The target is a dihydroneopterin aldolase/epimerase domain-containing protein from candidate phyla bacteria; the sequence used may be one domain of it. The site comprises a β-strand, a neighbouring helix and nearby loops, and the binder is a 63-residue minibinder. All structures and binding effects described here are model predictions, not experimental findings.

Target sequence: MLTISGIKLYTNIGISEEERKEKREIDADVSIDADNFVDLKEVYSLIKDTVEGSAYTLIEDVAKRLLSVLVDVYKPNTLTVKVRKPNPPIGGRVDYIECELVYRGDTKTPNL

Starting binder sequence: EEEEEEEYYPYRMTMRAVLLDPNGRRRQTITLTADFNSDDDDDDARLLSRQFLLLVFRYLRRQ

A model of the two together, with the target as the first chain:
Amino acid sequence: MLTISGIKLYTNIGISEEERKEKREIDADVSIDADNFVDLKEVYSLIKDTVEGSAYTLIEDVAKRLLSVLVDVYKPNTLTVKVRKPNPPIGGRVDYIECELVYRGDTKTPNL
Amino acid sequence: EEEEEEEYYPYRMTMRAVLLDPNGRRRQTITLTADFNSDDDDDDARLLSRQFLLLVFRYLRRQ
């Protein structure tokens, strides 16, 4: 089980193309449980490349892409991805909004 | 003839908002959870997120 918390990421994210012209800070947590060895540096690099190497509209788009990439690469037993946007522009006192995706591995038992 | 590896899997999506009261002390959490499949239309997850933001906005107006 590997958990990386408080990952700071800078990506072009926003509903409008003008918002996507500048990188904005978002935060992520990733928790991965796989049968094979999972190297922290490799996971961290993959997360950075995936999120910071593209542009996104919404944080759920970031989370879905990250889930897809990590599932494909690691074939985990479980994977939790959390993506947070601090100080969202929705009025009132909001610390952050978070999208959490939880995947459970597609491990088949043939005799069932 | 098409040879695609179709990989689809279920996942659970939870939207959360962490709120502060006017004094900046009380932290309250609003959540909305739904189950999806990886091959669902991307708009389904976006609809949940949209509904969630409306829920948060309605809550903030009550405060």
């Amino acid at each position: 089980m590997l958990t990386i918390s408080g990952i700071k990421l800078y990506t072009n994210i926003g509903i409008s193309e003008e918002e996507r012209k500048e990188k904005r800070e978002i935060d992520a947590d990733v928790s991965i449980d796989a049968d094979n060895f999972v190297d922290l540096k490799e996971v961290y690099s993959l997360i950075k490349d995936t999120v910071e190497g593209s542009a996104y509209t919404l944080i759920e788009d970031v989370a879905k892409r990250l889930l897809s990439v990590l599932v494909d690469v690691y074939k985990p037993n479980t994977l939790t991805v959390k993506v947070r946007k601090p100080n969202p522009p929705i009025g009132g006192r909001v610390d952050y909004i978070e999208c959490e995706l939880v995947y459970r591995g597609d491990t088949k038992t043939p005799n069932l | 003839e098409e040879e695609e590896e179709e990989e689809y899997y279920p996942y659970r999506m939870t939207m959360r908002a962490v709120l502060l009261d006017p004094n900046g002390r009380r932290r309250q959490t609003i959540t909305l959870t739904a189950d999806f499949n990886s091959d669902d239309d991307d708009d389904d997850a976006r609809l949940l997120s949209r509904q969630f933001l409306l829920l948060v906005f309605r809550y903030l107006r009550r405060q």

The target's strand runs from D95 to Y103, with I90, R93 and V94 in the loop before it. The helix presents E60, K64, L67, S68, V71 and D72, and loop residue L58 lies just ahead of it. Substitutions always refer to the binder, and each candidate is compared with the parent sequence, the best design up to that point.

## Candidate 1

R12E, L20F and D39R together give a poorer predicted binder. Strand positions 12 and 20 keep their backbone hydrogen bonds to target V102 and R93, but F20 loses the leucine's packing on target D95. Loop position 39 has no steady contact either way. Binder R27 gains a salt bridge to D95, so the contacts offer no clear explanation.

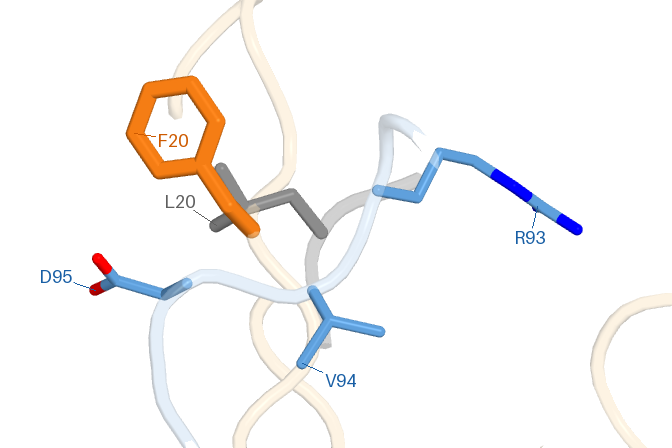
L20F beside target R93, V94 and D95, with the old side chain gray, the new one orange and target residues blue. Throughout, dashed lines are the polar contacts of just the one model drawn; the text counts only contacts that most of the models share.

## Candidate 2

P10T, R12E and S49R are expected to help, and the result becomes the parent sequence. In the binder's helix, serine 49 hydrogen-bonds to target E60, whereas the longer, positive arginine forms a salt bridge with it and also packs on target L58. Binder Y11 and M13 now reach target K64, and M15 reaches E60. Contacts at 10 and 12 change little, making R49 the likeliest contributor, though it is not tested alone.

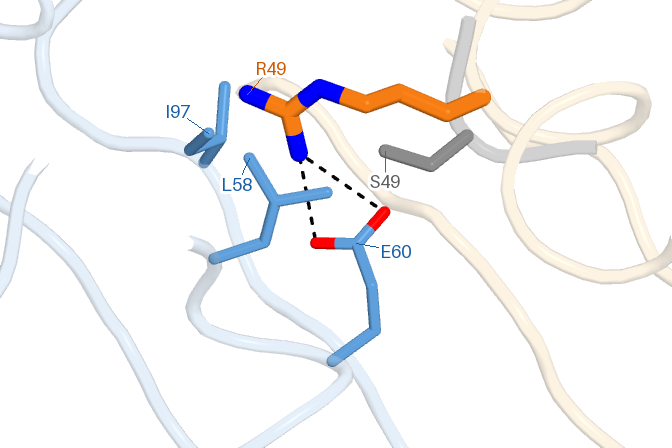
S49R with target L58, E60 and I97.

## Candidate 3

The combination Y11F, R16K, D42K and F52N is predicted to be strongly deleterious. F11 packs as the tyrosine does, but K16 keeps the salt bridge to target E98 and misses E100. In the helix, reversing the charge at 42 removes a salt bridge to target K64, and polar N52 gives up packing on target I97. These losses probably add up.

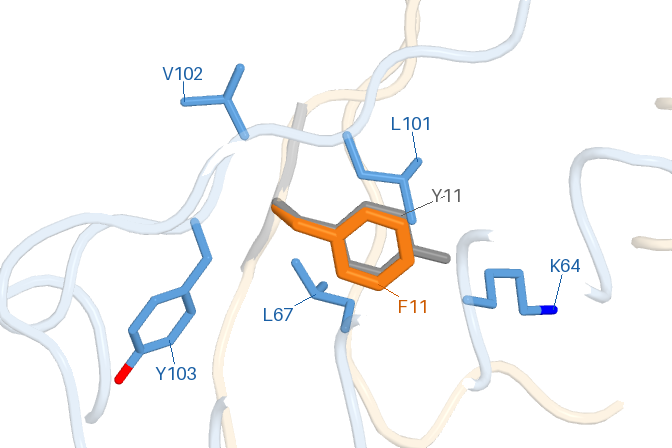
Y11F among target K64, L67, L101, V102 and Y103.

## Candidate 4

With E4K, Y11L, L20A and L53R, the design is expected to be a much weaker binder. L11 trades target K64 for Y103, and small A20 no longer packs on target D95. Helix position 53 loses its hydrophobic contact with target I90, a poor partner for arginine. Position 4 has no steady contact, so reduced packing is the likelier cause.

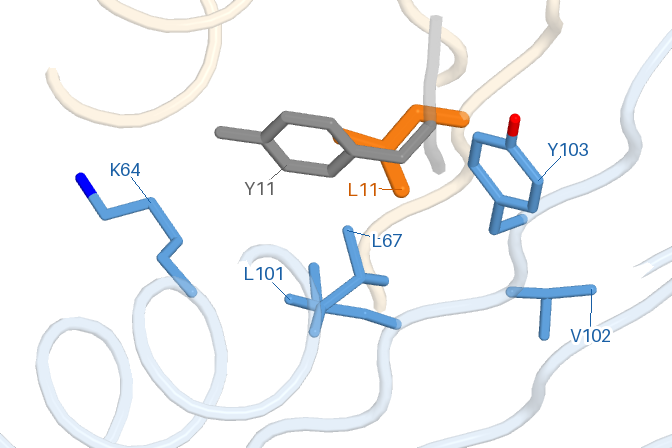
Y11L with target K64, L67, L101, V102 and Y103.

## Candidate 5

Y9G, R16F and L20A yield a far poorer predicted binder. Glycine removes the loop tyrosine's ring from a hydrophobic patch formed by target L67, V71 and Y103. F16 lies against target Y96 and E98 but cannot form the arginine's salt bridges to E98 and E100, and A20 again falls short of target D95. Any of these losses could contribute.

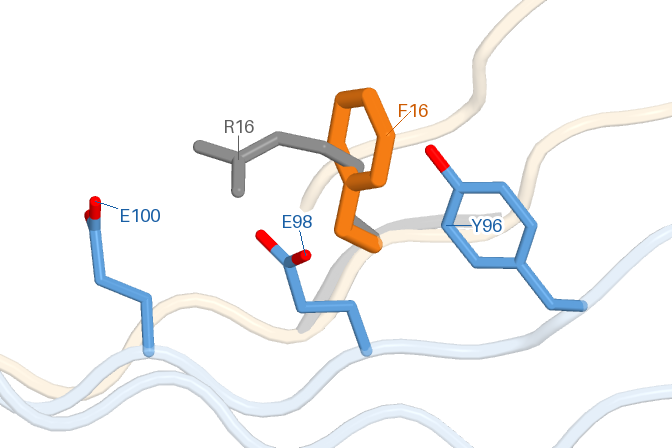
R16F near target Y96, E98 and E100.

## Candidate 6

A design carrying Y8P, L20F, P22K and D39R is expected to be a stronger binder, and it takes over as the parent sequence. Loop position 22, which as proline only grazes target R93, now makes a backbone hydrogen bond to it. F20 packs on target D95 rather than R93, P8 gives up a contact with target T109, and R39 makes no steady contact.

Elsewhere, binder Y9 gains a hydrogen bond to the backbone of target S68, and binder D41 a salt bridge to target K64. Because L20F and D39R also appear in candidate 1, the benefit may come from the changes at 8 and 22 or depend on context.

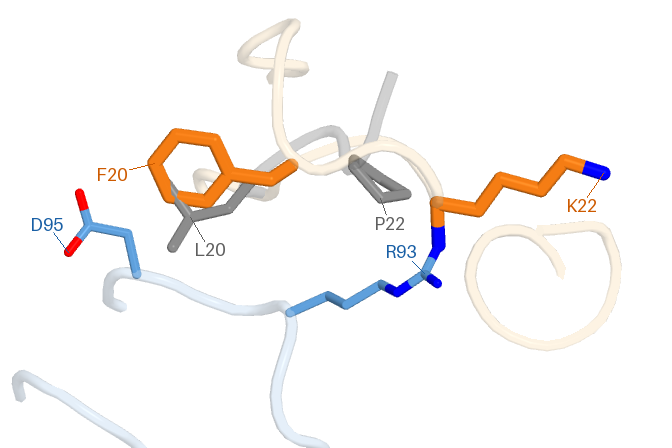
L20F and P22K beside target R93 and D95.

## Candidate 7

Y9D, M13Q, D21P and L60S are expected to hurt badly. D9 retains target Y103 but loses L67, V71 and the bond to S68. Q13 still contacts C99 and L101 on the target's strand but not E60 and K64 on its helix. Binder S60 leaves target V94, while position 21 stays peripheral. Polar side chains probably cover these largely nonpolar surfaces poorly.

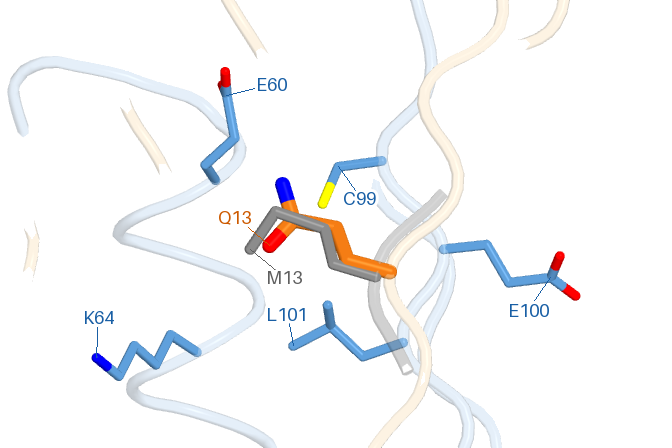
M13Q among target E60, K64, C99, E100 and L101.

## Candidate 8

Together, E12D, F20L, D42E and R49S make a much poorer predicted binder. D12 adds a salt bridge to target R104, and L20 packs more widely, on target R93, V94 and D95. However, S49 loses target L58 and holds E60 by just a hydrogen bond, and E42 loses the salt bridge to target K64. Losses around the target's helix seem to outweigh gains along its strand.

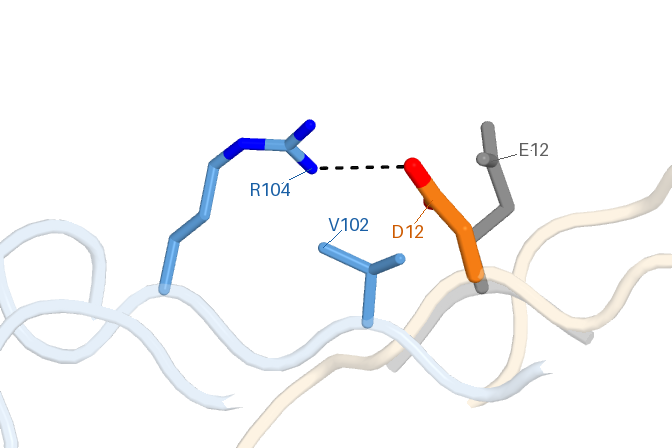
E12D with target V102 and R104.

## Candidate 9

The set K22R, R46F and Q63K is predicted to be deleterious. R22 keeps the positive charge but loses the backbone hydrogen bond to target R93. Positions 46 and 63 have little or no contact before or after. The binder's Y9 and D41 also lose their bonds to target S68 and K64, which may reflect a small shift in its seating.

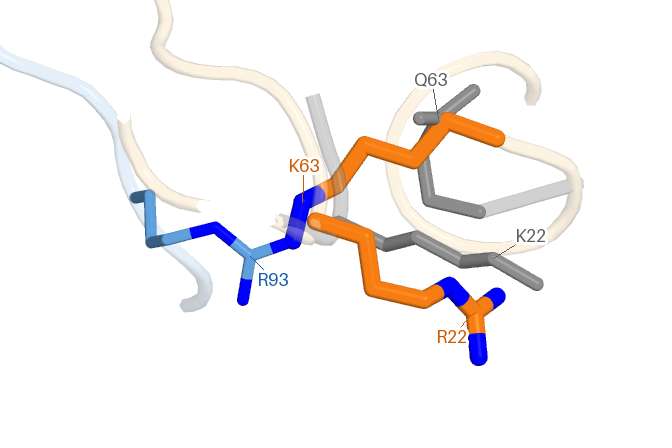
K22R and Q63K near target R93.

## Candidate 10

E12L, T14N, R49L and F57M are expected to produce a far weaker binder. Strand pairing survives at 12 and 14, and N14 adds a hydrogen bond to target E100. L49 packs on target L58 and E60 without a salt bridge, and helix residue M57 scarcely reaches target I90, on which the phenylalanine rests. The missing charge and ring are both plausible causes.

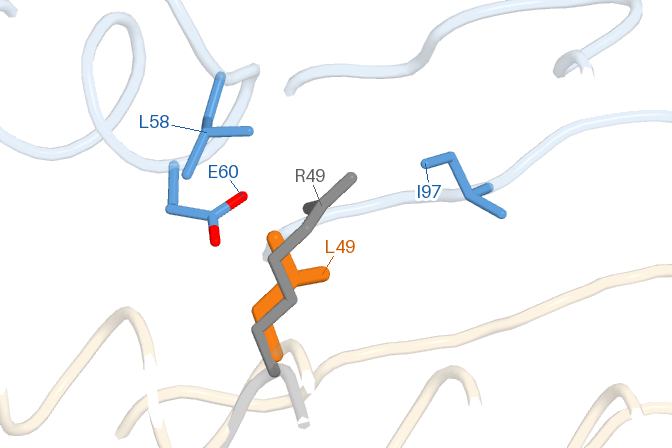
R49L with target L58, E60 and I97.

## Candidate 11

Introducing V18F, L19E and N23D is expected to hurt. F18 keeps its backbone bonds to target D95 and Y96, but its bulkier side chain packs on E98 instead of on them. E19 abandons target V94, plausibly because a carboxylate suits that nonpolar neighbour poorly. D23 loses only a glancing contact with target R93, and binder R27 loses its salt bridge to D95.

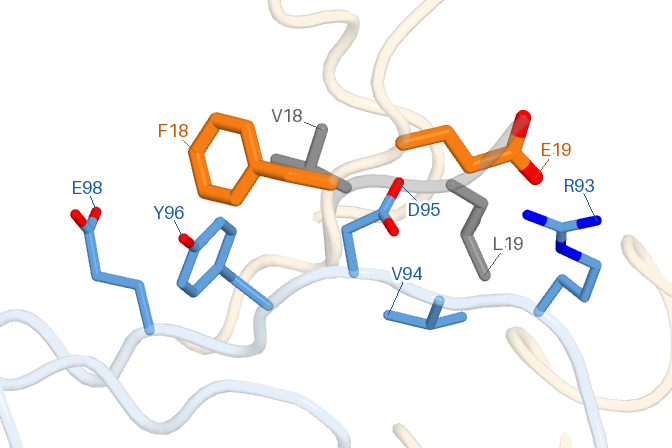
V18F and L19E along target R93, V94, D95, Y96 and E98.

## Candidate 12

E6Y, T14Y, R46K and R49Q are predicted to be highly deleterious. Y6 removes a like-charge pairing with target D72, Y14 adds packing on target E100 and V102, and position 46 stays out of contact. Neutral Q49 packs on target L58 and E60 but forms no salt bridge. That loss, along with lost contacts from binder Y11 and D41 to target K64, may override the gains.

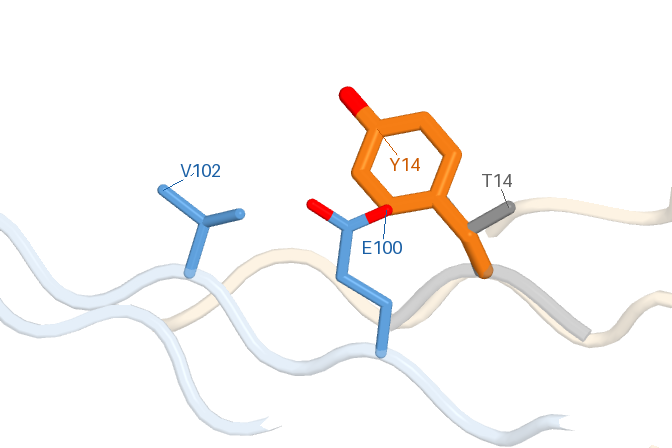
T14Y against target E100 and V102.

## Candidate 13

With K22P, D42E and R49S, the candidate is a far poorer predicted binder. P22 loses the backbone bond to target R93, E42 hardly meets target K64, and S49 gives up target L58 and the E60 salt bridge. Candidate 8 shares the last two substitutions and also falls sharply, which casts suspicion on that pair.

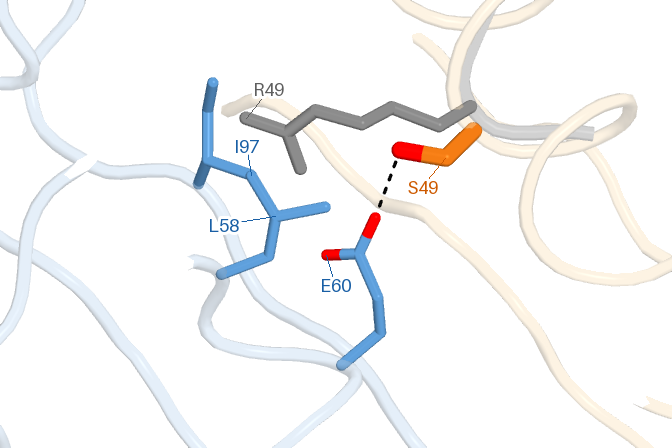
R49S beside target L58, E60 and I97.

## Candidate 14

E6A, E12A, R49W and F52H are expected to hurt severely. A6 removes the like charge near target D72, and A12 keeps its backbone bond. W49 packs on target L58 and E60 and even reaches I15, but offers E60 no opposite charge. The more polar H52 leaves target I97. Extra bulk at 49 apparently cannot offset these losses.

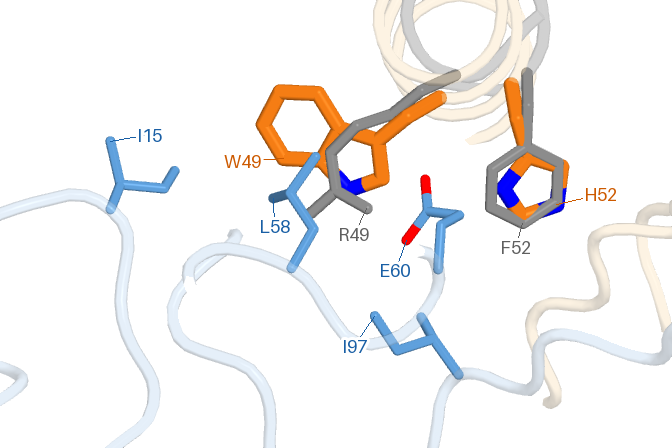
R49W and F52H with target I15, L58, E60 and I97.

## Candidate 15

The tyrosine substitutions R16Y, K22Y and F57Y are expected to give a weaker binder. Y16 packs on target E98 and E100 and hydrogen-bonds to E100, probably an incomplete replacement for the salt bridges. Y22 loses the backbone bond to target R93, and Y57, despite adding only a hydroxyl, no longer rests on target I90.

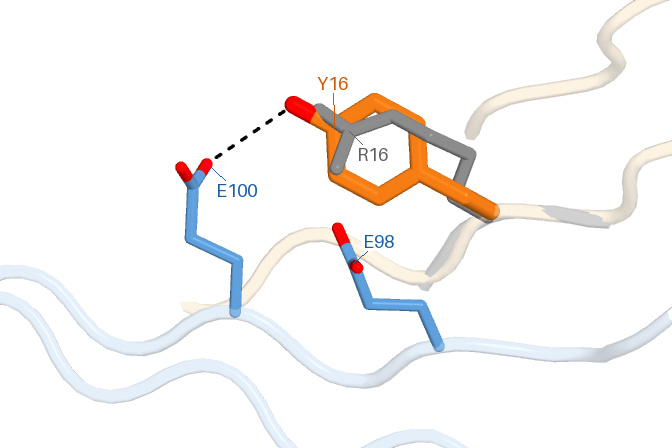
R16Y with target E98 and E100.

## Candidate 16

Combining E12D, L19M, R49F and L60V is predicted to be strongly deleterious. D12 again pairs with target R104, and M19 preserves packing on target V94. F49 covers target L58 and E60 with no salt bridge, while the shorter V60 only brushes V94. The result again suggests that packing alone is insufficient at 49, although lost reach at 60 may contribute.

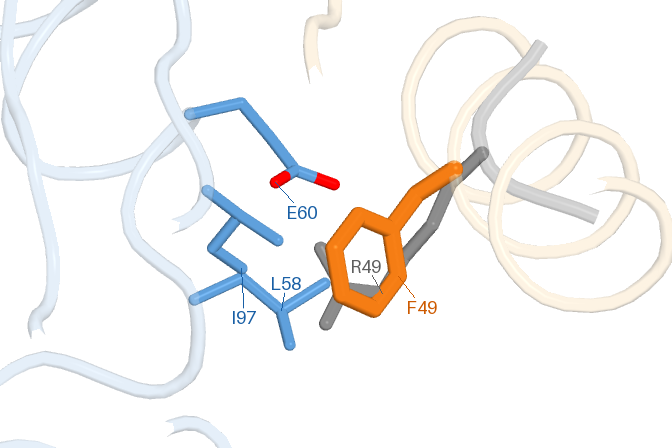
R49F against target L58, E60 and I97.

## Candidate 17

M15D, K22E, R27K and D42E result in a poorer predicted binder. Strand residue D15 loses target C99 and places a negative charge beside target E60, which is probably repulsive. E22 loses the backbone bond to target R93, and E42 the salt bridge to target K64. K27, on the binder's second strand, preserves the salt bridge to target D95.

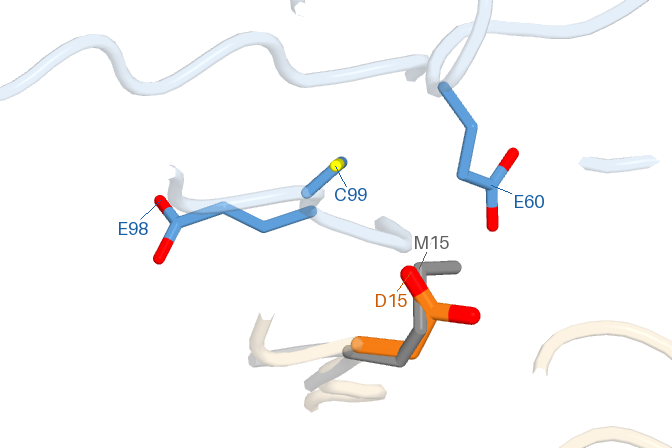
M15D near target E60, E98 and C99.

## Candidate 18

After T10G, R16W and L19F, the design is expected to be a much weaker binder. W16 packs on target E98 and hydrogen-bonds to E100 but forms neither salt bridge. F19 still contacts target V94. G10 remains peripheral, though glycine may loosen the strand. New bonds from binder R39 to target S68 and D72 apparently do not compensate.

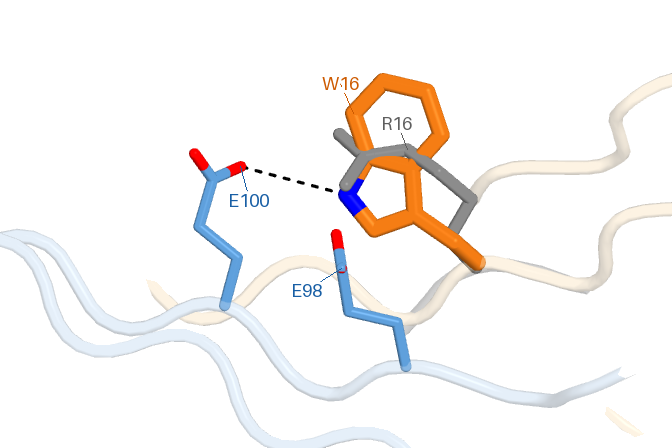
R16W beside target E98 and E100.

## What the predictions favor

The best predicted binder is candidate 6, carrying Y8P, P10T, R12E, L20F, P22K, D39R and S49R relative to the start.

Final binder sequence: EEEEEEEPYTYEMTMRAVLFDKNGRRRQTITLTADFNSRDDDDDARLLRRQFLLLVFRYLRRQ

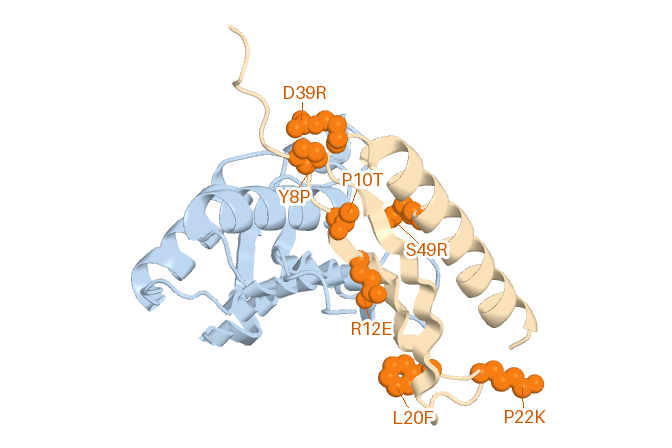
The final complex, with the target pale blue, the binder pale orange and side chains that differ from the start as orange spheres.

Substitutions always come in groups, so preferences at single positions are inferences. The predictions favor a binder strand whose positions 12, 14, 16, 18 and 20 pair through the backbone with the target from V102 back to R93, extended by K22's backbone bond to R93.

The favored charges complement the target's: binder R49 against E60, R16 against E98 and E100, R27 against D95, and D41 and D42 against K64. Every candidate that replaces R49 is a much poorer predicted binder, and none that replaces R16 improves.

Nonpolar surfaces favor hydrophobic side chains with enough reach. Binder Y9 and Y11 cover the target's patch around L67, and M13 and M15 lie by its C99. Binder L19 and L60 meet target V94, F52 meets I97, and F57 meets I90.

The predictions argue against shrinking these packing residues or making them polar, placing an acid beside target E60, lengthening binder D42 to glutamate, and trading the arginine salt bridges for neutral bulk.